The binder covers a patch on an archaeal polymerase beta nucleotidyltransferase domain-containing protein, formed by two loops and the ends of two helices.

Target: MSRSSPIYQKSIQNLKSLIFETLNEENVTVILFGSRARGDFSRVSDIDIGILPGKNFDRKKLIFLKEKTEDLNIPYTVDVVDLSRVSEVFRNKALREGVVWKE

Starting design, a 70-residue minibinder: MTEDEYVAAVRRAVRFPTSPTDPGLRAGRRYIYDGDPDPSAVFEYFASLSRSRRRAARRAFAELRREAEQ

This is the structural model for those sequences.
Amino acid sequence: MSRSSPIYQKSIQNLKSLIFETLNEENVTVILFGSRARGDFSRVSDIDIGILPGKNFDRKKLIFLKEKTEDLNIPYTVDVVDLSRVSEVFRNKALREGVVWKE
Amino acid sequence: MTEDEYVAAVRRAVRFPTSPTDPGLRAGRRYIYDGDPDPSAVFEYFASLSRSRRRAARRAFAELRREAEQ
Repeated sequence: MSRSSPIYQKSIQNLKSLIFETLNEENVTVILFGSRARGDFSRVSDIDIGILPGKNFDRKKLIFLKEKTEDLNIPYTVDVVDLSRVSEVFRNKALREGVVWKE
Repeated sequence: MTEDEYVAAVRRAVRFPTSPTDPGLRAGRRYIYDGDPDPSAVFEYFASLSRSRRRAARRAFAELRREAEQ
């Protein structure tokens, strides 16, 4: 992916800021995965965010994050996935292809 | 895509007022062209919408871009 749109770039900046603010001080790994991480996306593809909770993670913050992403002023749908609650095959693929945003 | 076809597609996809100064129409143009150095119109439009209208607008803009790429 040698170029991405100004709209996508700014959307990603806004999304990252929301994630860091909402998950402040939490023991959690956050990745971008799916087509946006692989580079085989279309301009209309969703933004797939994987959350891997650590010990003592406050799961209410995951609910808050999902709600807050719907309120962002970005033109993309954000899909927030709890990677601890998916199949091992799905989780391993997401971790393998993903780009780490927070750990 | 002609201007008239673009306007018709936007009206069909996002169901907003069709005045020449409609913010949604302006935002749709910028979203389609994607290379606009000032994308603020898109973000301002989405900031003006309720949660349910944001969901609808996202789907409509995705459809609009697909039609523009044909």

On the target, nonpolar I7, I74 and P75 lie between the acidic pair E70 and D71 and a loop carrying R43 and V44. All structures and effects on binding come from computation, not experiment. Replacements are always in the binder, and the starting design is the first running best.

## Variant 1

In R30->K + F43->W + R58->K, R30 has no steady contact, F43 touches target I7, K10, N73 and I74, and R58 hydrogen-bonds to the backbone of target L72, I74 and Y76. In silico, the change should lower affinity sharply. No reliable pose emerges; lysine may be unable to reproduce arginine's spread of bonds.

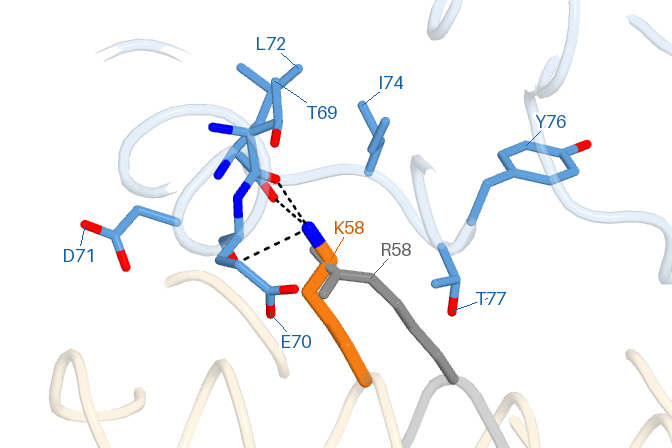
R58->K near target L72, I74 and Y76, with the old side chain gray, the new one orange and target residues blue. Throughout, dashed lines are the polar contacts of just the one model drawn; the discussion ignores those that don't recur across predictions.

## Variant 2

D34->F + F46->W + R54->F replaces an aspartate without steady contacts, a ring on target N73, I74 and P75, and an arginine paired with target D71. The complex is predicted to form far less readily. Its geometry is uncertain, but crowding and a lost salt bridge are plausible causes.

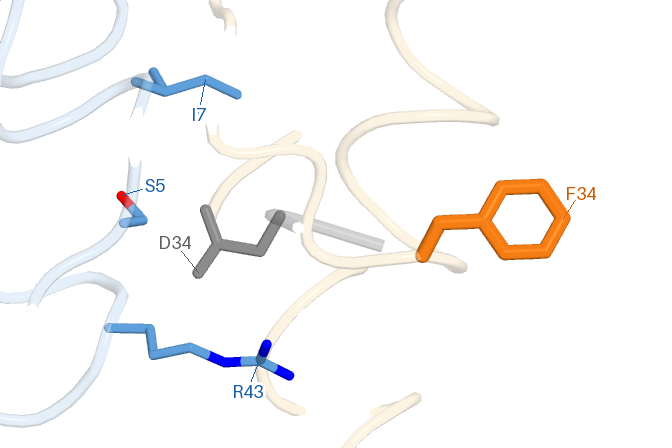
D34->F, overlaid on the earlier design's pose, with target S5, I7 and R43.

## Variant 3

D34->H + R51->Y alters the same aspartate and an arginine that forms salt bridges with target E70 and D71. Predicted affinity is lower, with no dependable pose. Tyrosine cannot offer the acidic pair a countercharge, which may contribute.

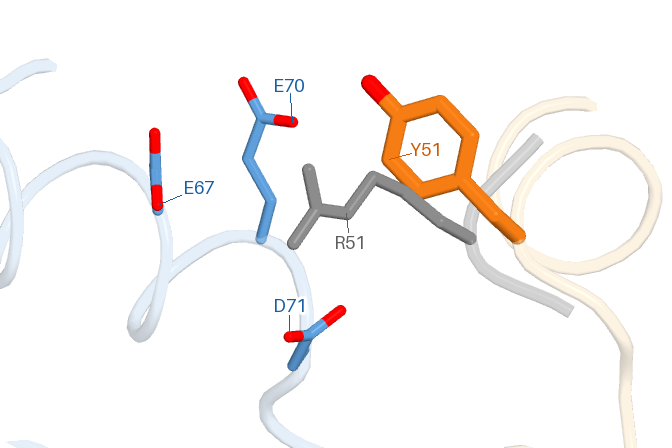
R51->Y, overlaid on the earlier design's pose, with target E67, E70 and D71.

## Variant 4

D36->N + R65->F changes a loop residue grazing target P6 and an arginine resting on target R43 and V44. It yields a looser binder in the model. The pose is unresolved, and the contacts do not explain why removing a like-charge pairing fails to help.

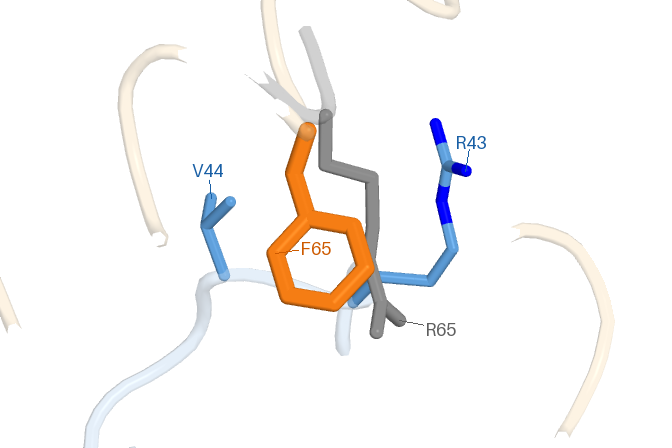
R65->F with target R43 and V44.

## Variant 5

In P39->E + R54->K, the proline touches target I7, and the arginine binds the side chain and backbone of target D71. The variant is expected to gain substantial affinity and becomes the running best. E39 lies against target P6 and I7, while K54 lies along target D71, L72 and N73, hydrogen-bonding to N73. Binder Y31 gains target R43 and Y76, although binder F43 loses N73. The binder may seat better overall, but neither replacement can be credited alone.

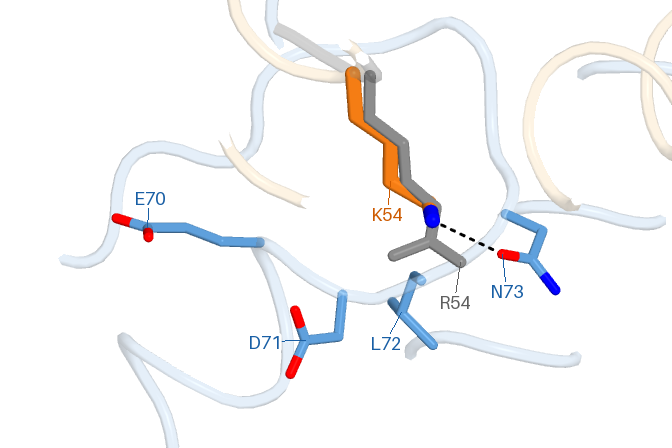
R54->K with target D71, L72 and N73.

## Variant 6

F43->Y + A47->R replaces a ring on target I7 and K10 and an alanine on target N73. In silico, this should leave affinity about unchanged, and it is not kept. Both new residues touch N73, Y43 with a hydrogen bond, but binder Y31 loses target R43. Gains and losses may cancel.

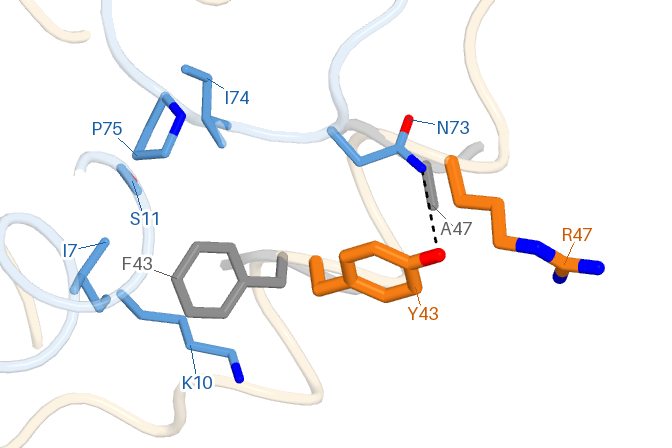
F43->Y + A47->R with target I7, K10 and N73.

## Variant 7

In P37->Y + F46->V, the proline touches target I7 and the phenylalanine covers target N73, I74 and P75. The modelled complex forms far less readily. Both positions retain their partners, but valine presumably buries less surface, and binder Y31 loses target R43.

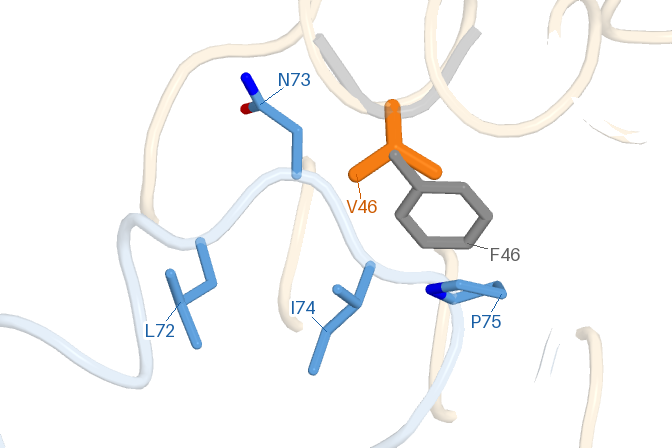
F46->V with target N73, I74 and P75.

## Variant 8

R58->M + A62->P replaces an alanine grazing target V44 and the arginine now bonded to the backbone of target E70, L72, I74 and Y76. Computed affinity is much lower, and the binder has no trustworthy placement. Methionine cannot donate those bonds, and proline probably distorts the binder's fourth helix.

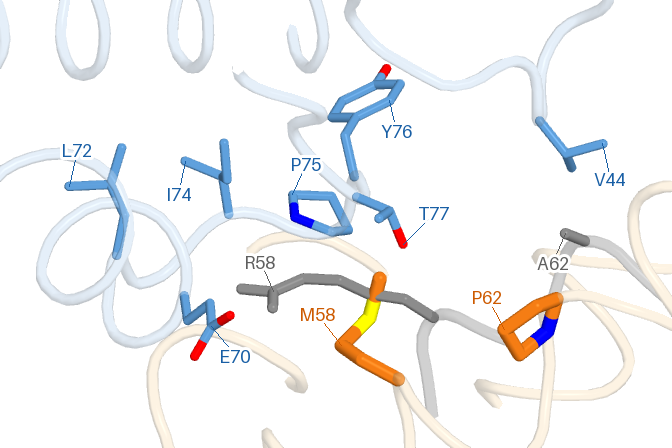
R58->M + A62->P with target V44, E70, L72, I74 and Y76.

## Variant 9

In V42->I + F46->M + K54->R, V42 touches target I7 and P75, while F46 and K54 together cover target D71 through P75. These replacements yield a much looser predicted binder, without a settled pose. Though conservative, they may collectively upset a close fit.

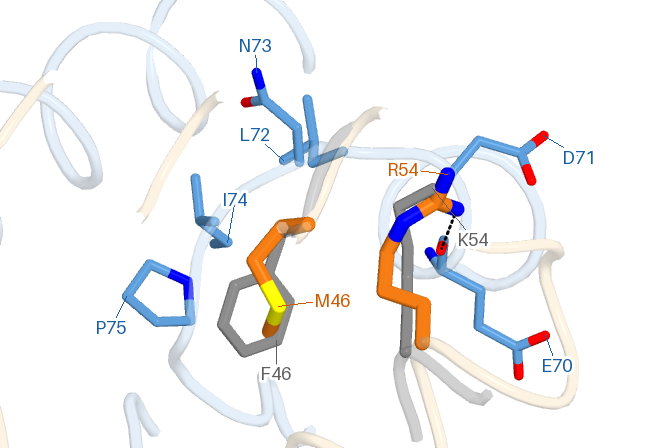
K54->R + F46->M with target D71 through P75.

## Variant 10

F43->A + R51->E + R58->I removes the ring on target I7 and K10, the salt bridges to target E70 and D71, and the arginine gripping the loop backbone. The variant is expected to lose much affinity. No pose is convincing; lost packing, charge repulsion and missing hydrogen bonds could all contribute.

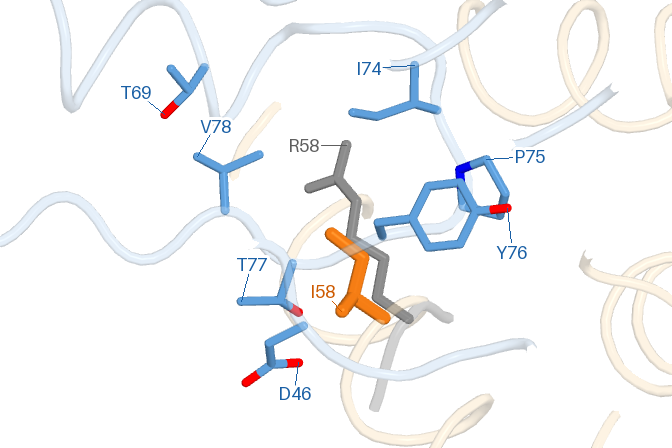
R58->I, overlaid on the earlier design's pose, with target I74, P75, Y76 and T77.

## Variant 11

E39->D + F43->Y alters residues that both touch target I7, along with P6 and K10 respectively. In silico, affinity should fall. Y43 hydrogen-bonds to the I7 backbone, but D39 only brushes I7, and binder Y31 and D34 lose contacts with target R43. Since tyrosine is tolerated in variant 6, the shorter aspartate is the likelier cause.

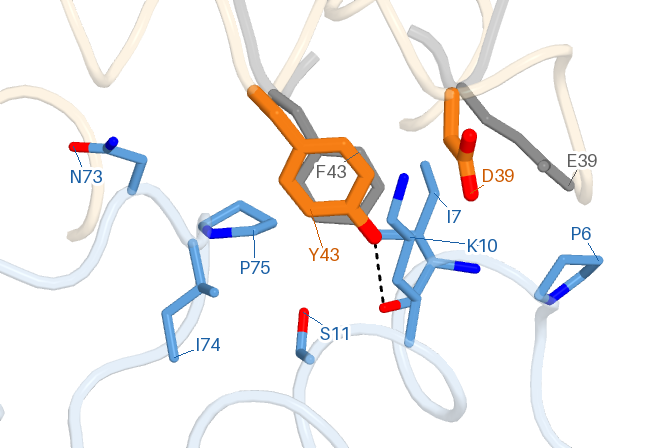
F43->Y + E39->D with target P6, I7 and K10.

## Variant 12

In K54->E + F61->M, the lysine lies along target D71 through N73 and the phenylalanine grazes target V44. Complex formation is predicted to be far less favorable. The pose is uncertain, but glutamate would probably be repelled by target E70 and D71.

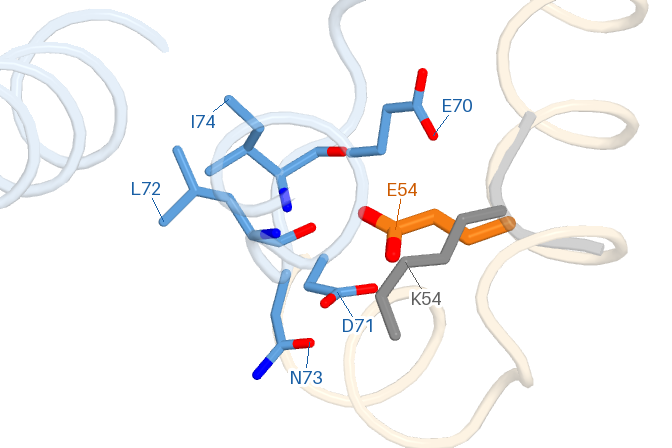
K54->E, overlaid on the earlier design's pose, with target E70, D71 and N73.

## Variant 13

D34->Y + R58->T replaces an aspartate now paired with target R43 and the arginine spanning target E70 to T77. Predicted affinity is much lower. Y34 finds no steady partner, and T58 bonds only to the backbone of target I74. Threonine seems too short to span the loop, and the lost salt bridge may add to the cost.

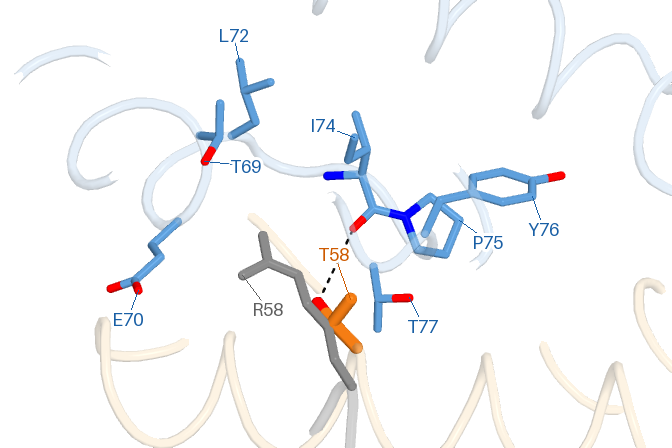
R58->T with target I74, Y76 and T77.

## Variant 14

In E39->R + R58->K + R65->L, E39 touches target P6 and I7, R58 holds the loop backbone, and R65 touches target V44. The result is a far looser binder in the model. L65 touches target R43 and V44, but R39 scarcely reaches I7. K58 bonds to the backbone of target E70 and L72 while losing I74 and Y76, suggesting that charge alone cannot substitute for arginine's branched tip.

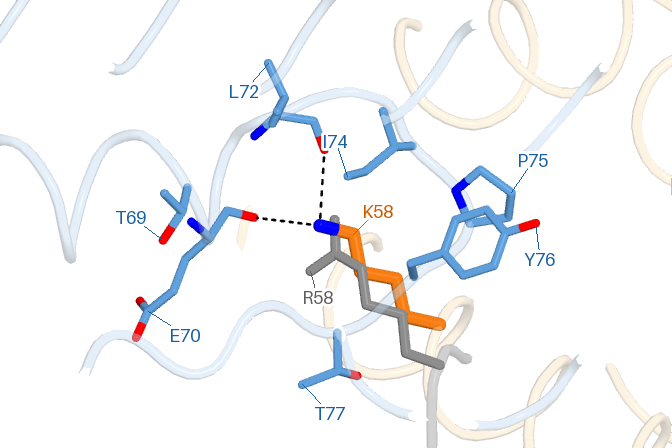
R58->K with target E70, L72, I74 and Y76.

## Variant 15

D34->R + F46->H + R58->Q changes the partner of target R43, the ring on target N73 through P75, and the backbone-binding arginine. The variant is expected to lose affinity heavily and has no clear pose. R34 may repel R43, histidine is more polar than phenylalanine, and glutamine offers fewer donors than arginine.

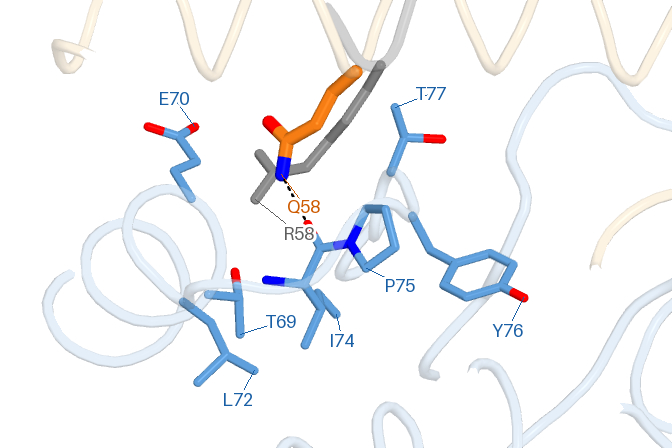
R58->Q with target E70, L72, I74 and Y76.

## Variant 16

K54->E + A62->M + E69->G replaces the lysine bonded to target N73 and two residues grazing target V44 and S42. In silico, affinity should drop steeply, and no reliable pose is found. The shared replacement with variant 12 again suggests repulsion near target D71.

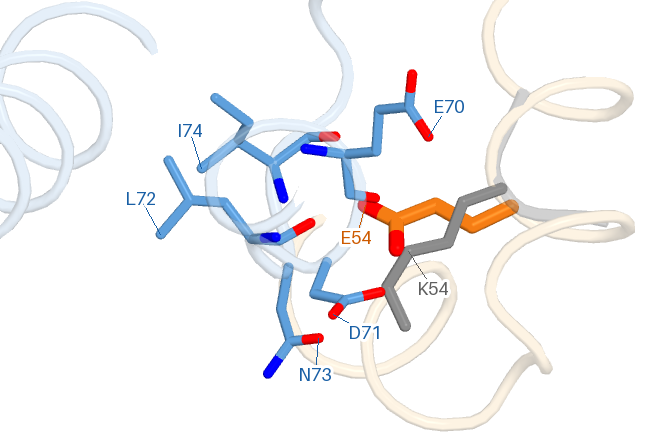
K54->E, overlaid on the earlier design's pose, with target E70, D71 and N73.

## Variant 17

In Y31->W + P37->S + A62->Q, Y31 touches target I7, R43, V44 and Y76, P37 touches I7, and A62 grazes V44. The complex is predicted to form more readily, and this becomes the running best. W31 additionally reaches target P75, and Q62 hydrogen-bonds to target D46 and the V44 backbone. These gains probably outweigh the slighter contact of S37 with I7 and the loss of binder D34's salt bridge, though their shares are unknown.

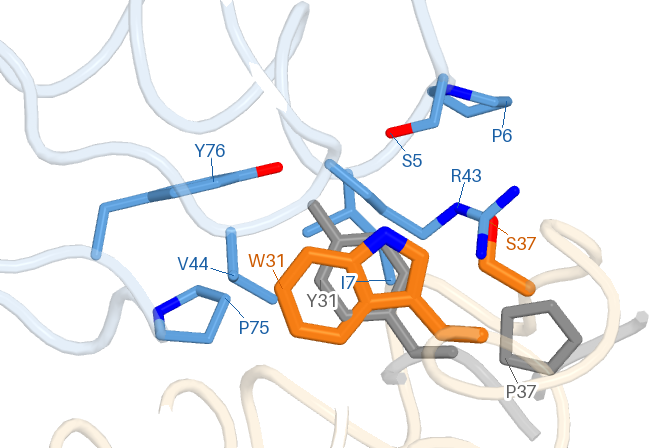
Y31->W + P37->S with target I7, R43, V44, P75 and Y76.

## Variant 18

F46->M + Q62->R replaces the ring on target N73 through P75 and the glutamine bonded to target V44 and D46. Computed affinity is lower. M46 keeps the same partners, while R62 gains a salt bridge to target D46 and a hydrogen bond to T77 but loses the V44 backbone bond. That loss, or poorer packing by methionine, may be responsible.

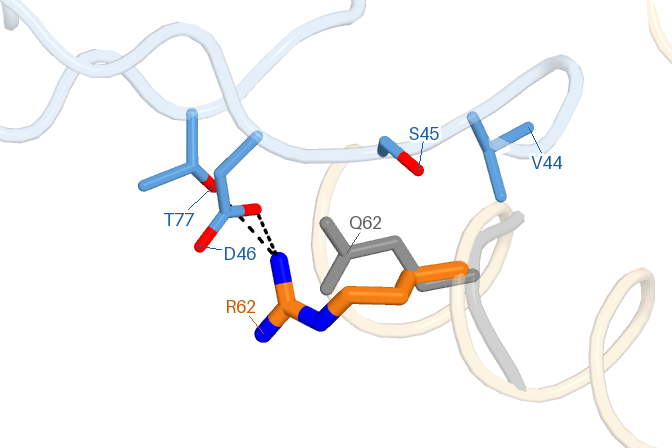
Q62->R with target V44, D46 and T77.

## The final design

Variant 17 is the best overall, carrying Y31->W + P37->S + P39->E + R54->K + A62->Q. Its modelled interface is confident, and its predicted binding is far stronger than that of the starting design.

Final sequence: MTEDEYVAAVRRAVRFPTSPTDPGLRAGRRWIYDGDSDESAVFEYFASLSRSRKRAARRAFQELRREAEQ

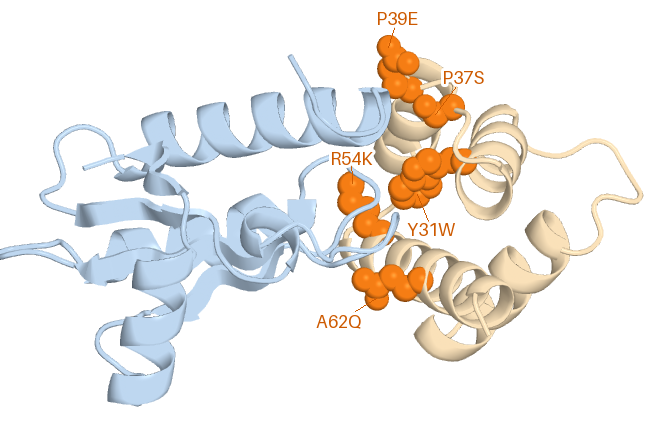
The final complex, with the target pale blue, the binder pale orange and side chains that differ from the start as orange spheres.

## What the target wants

The predictions favor nonpolar cover over target I7, I74 and P75, supplied by binder W31, V42, F43 and F46. Position 43 can tolerate tyrosine, whereas every variant replacing F46 fares worse. They also favor arginine at binder position 58, bonded to the backbone of target E70, L72, I74 and Y76; every variant lacking it fares far worse.

Near target E70, D71 and N73, the preferred binder residues are positively charged R51 and K54. At the edges, the favored design has E39 against target P6 and I7, and Q62 bonded to target V44 and D46.

The predictions argue against acids at binder positions 51 and 54, shorter side chains at 58, and changes that pull position 31 away from target R43. Because every variant combines replacements, these preferences remain inferences.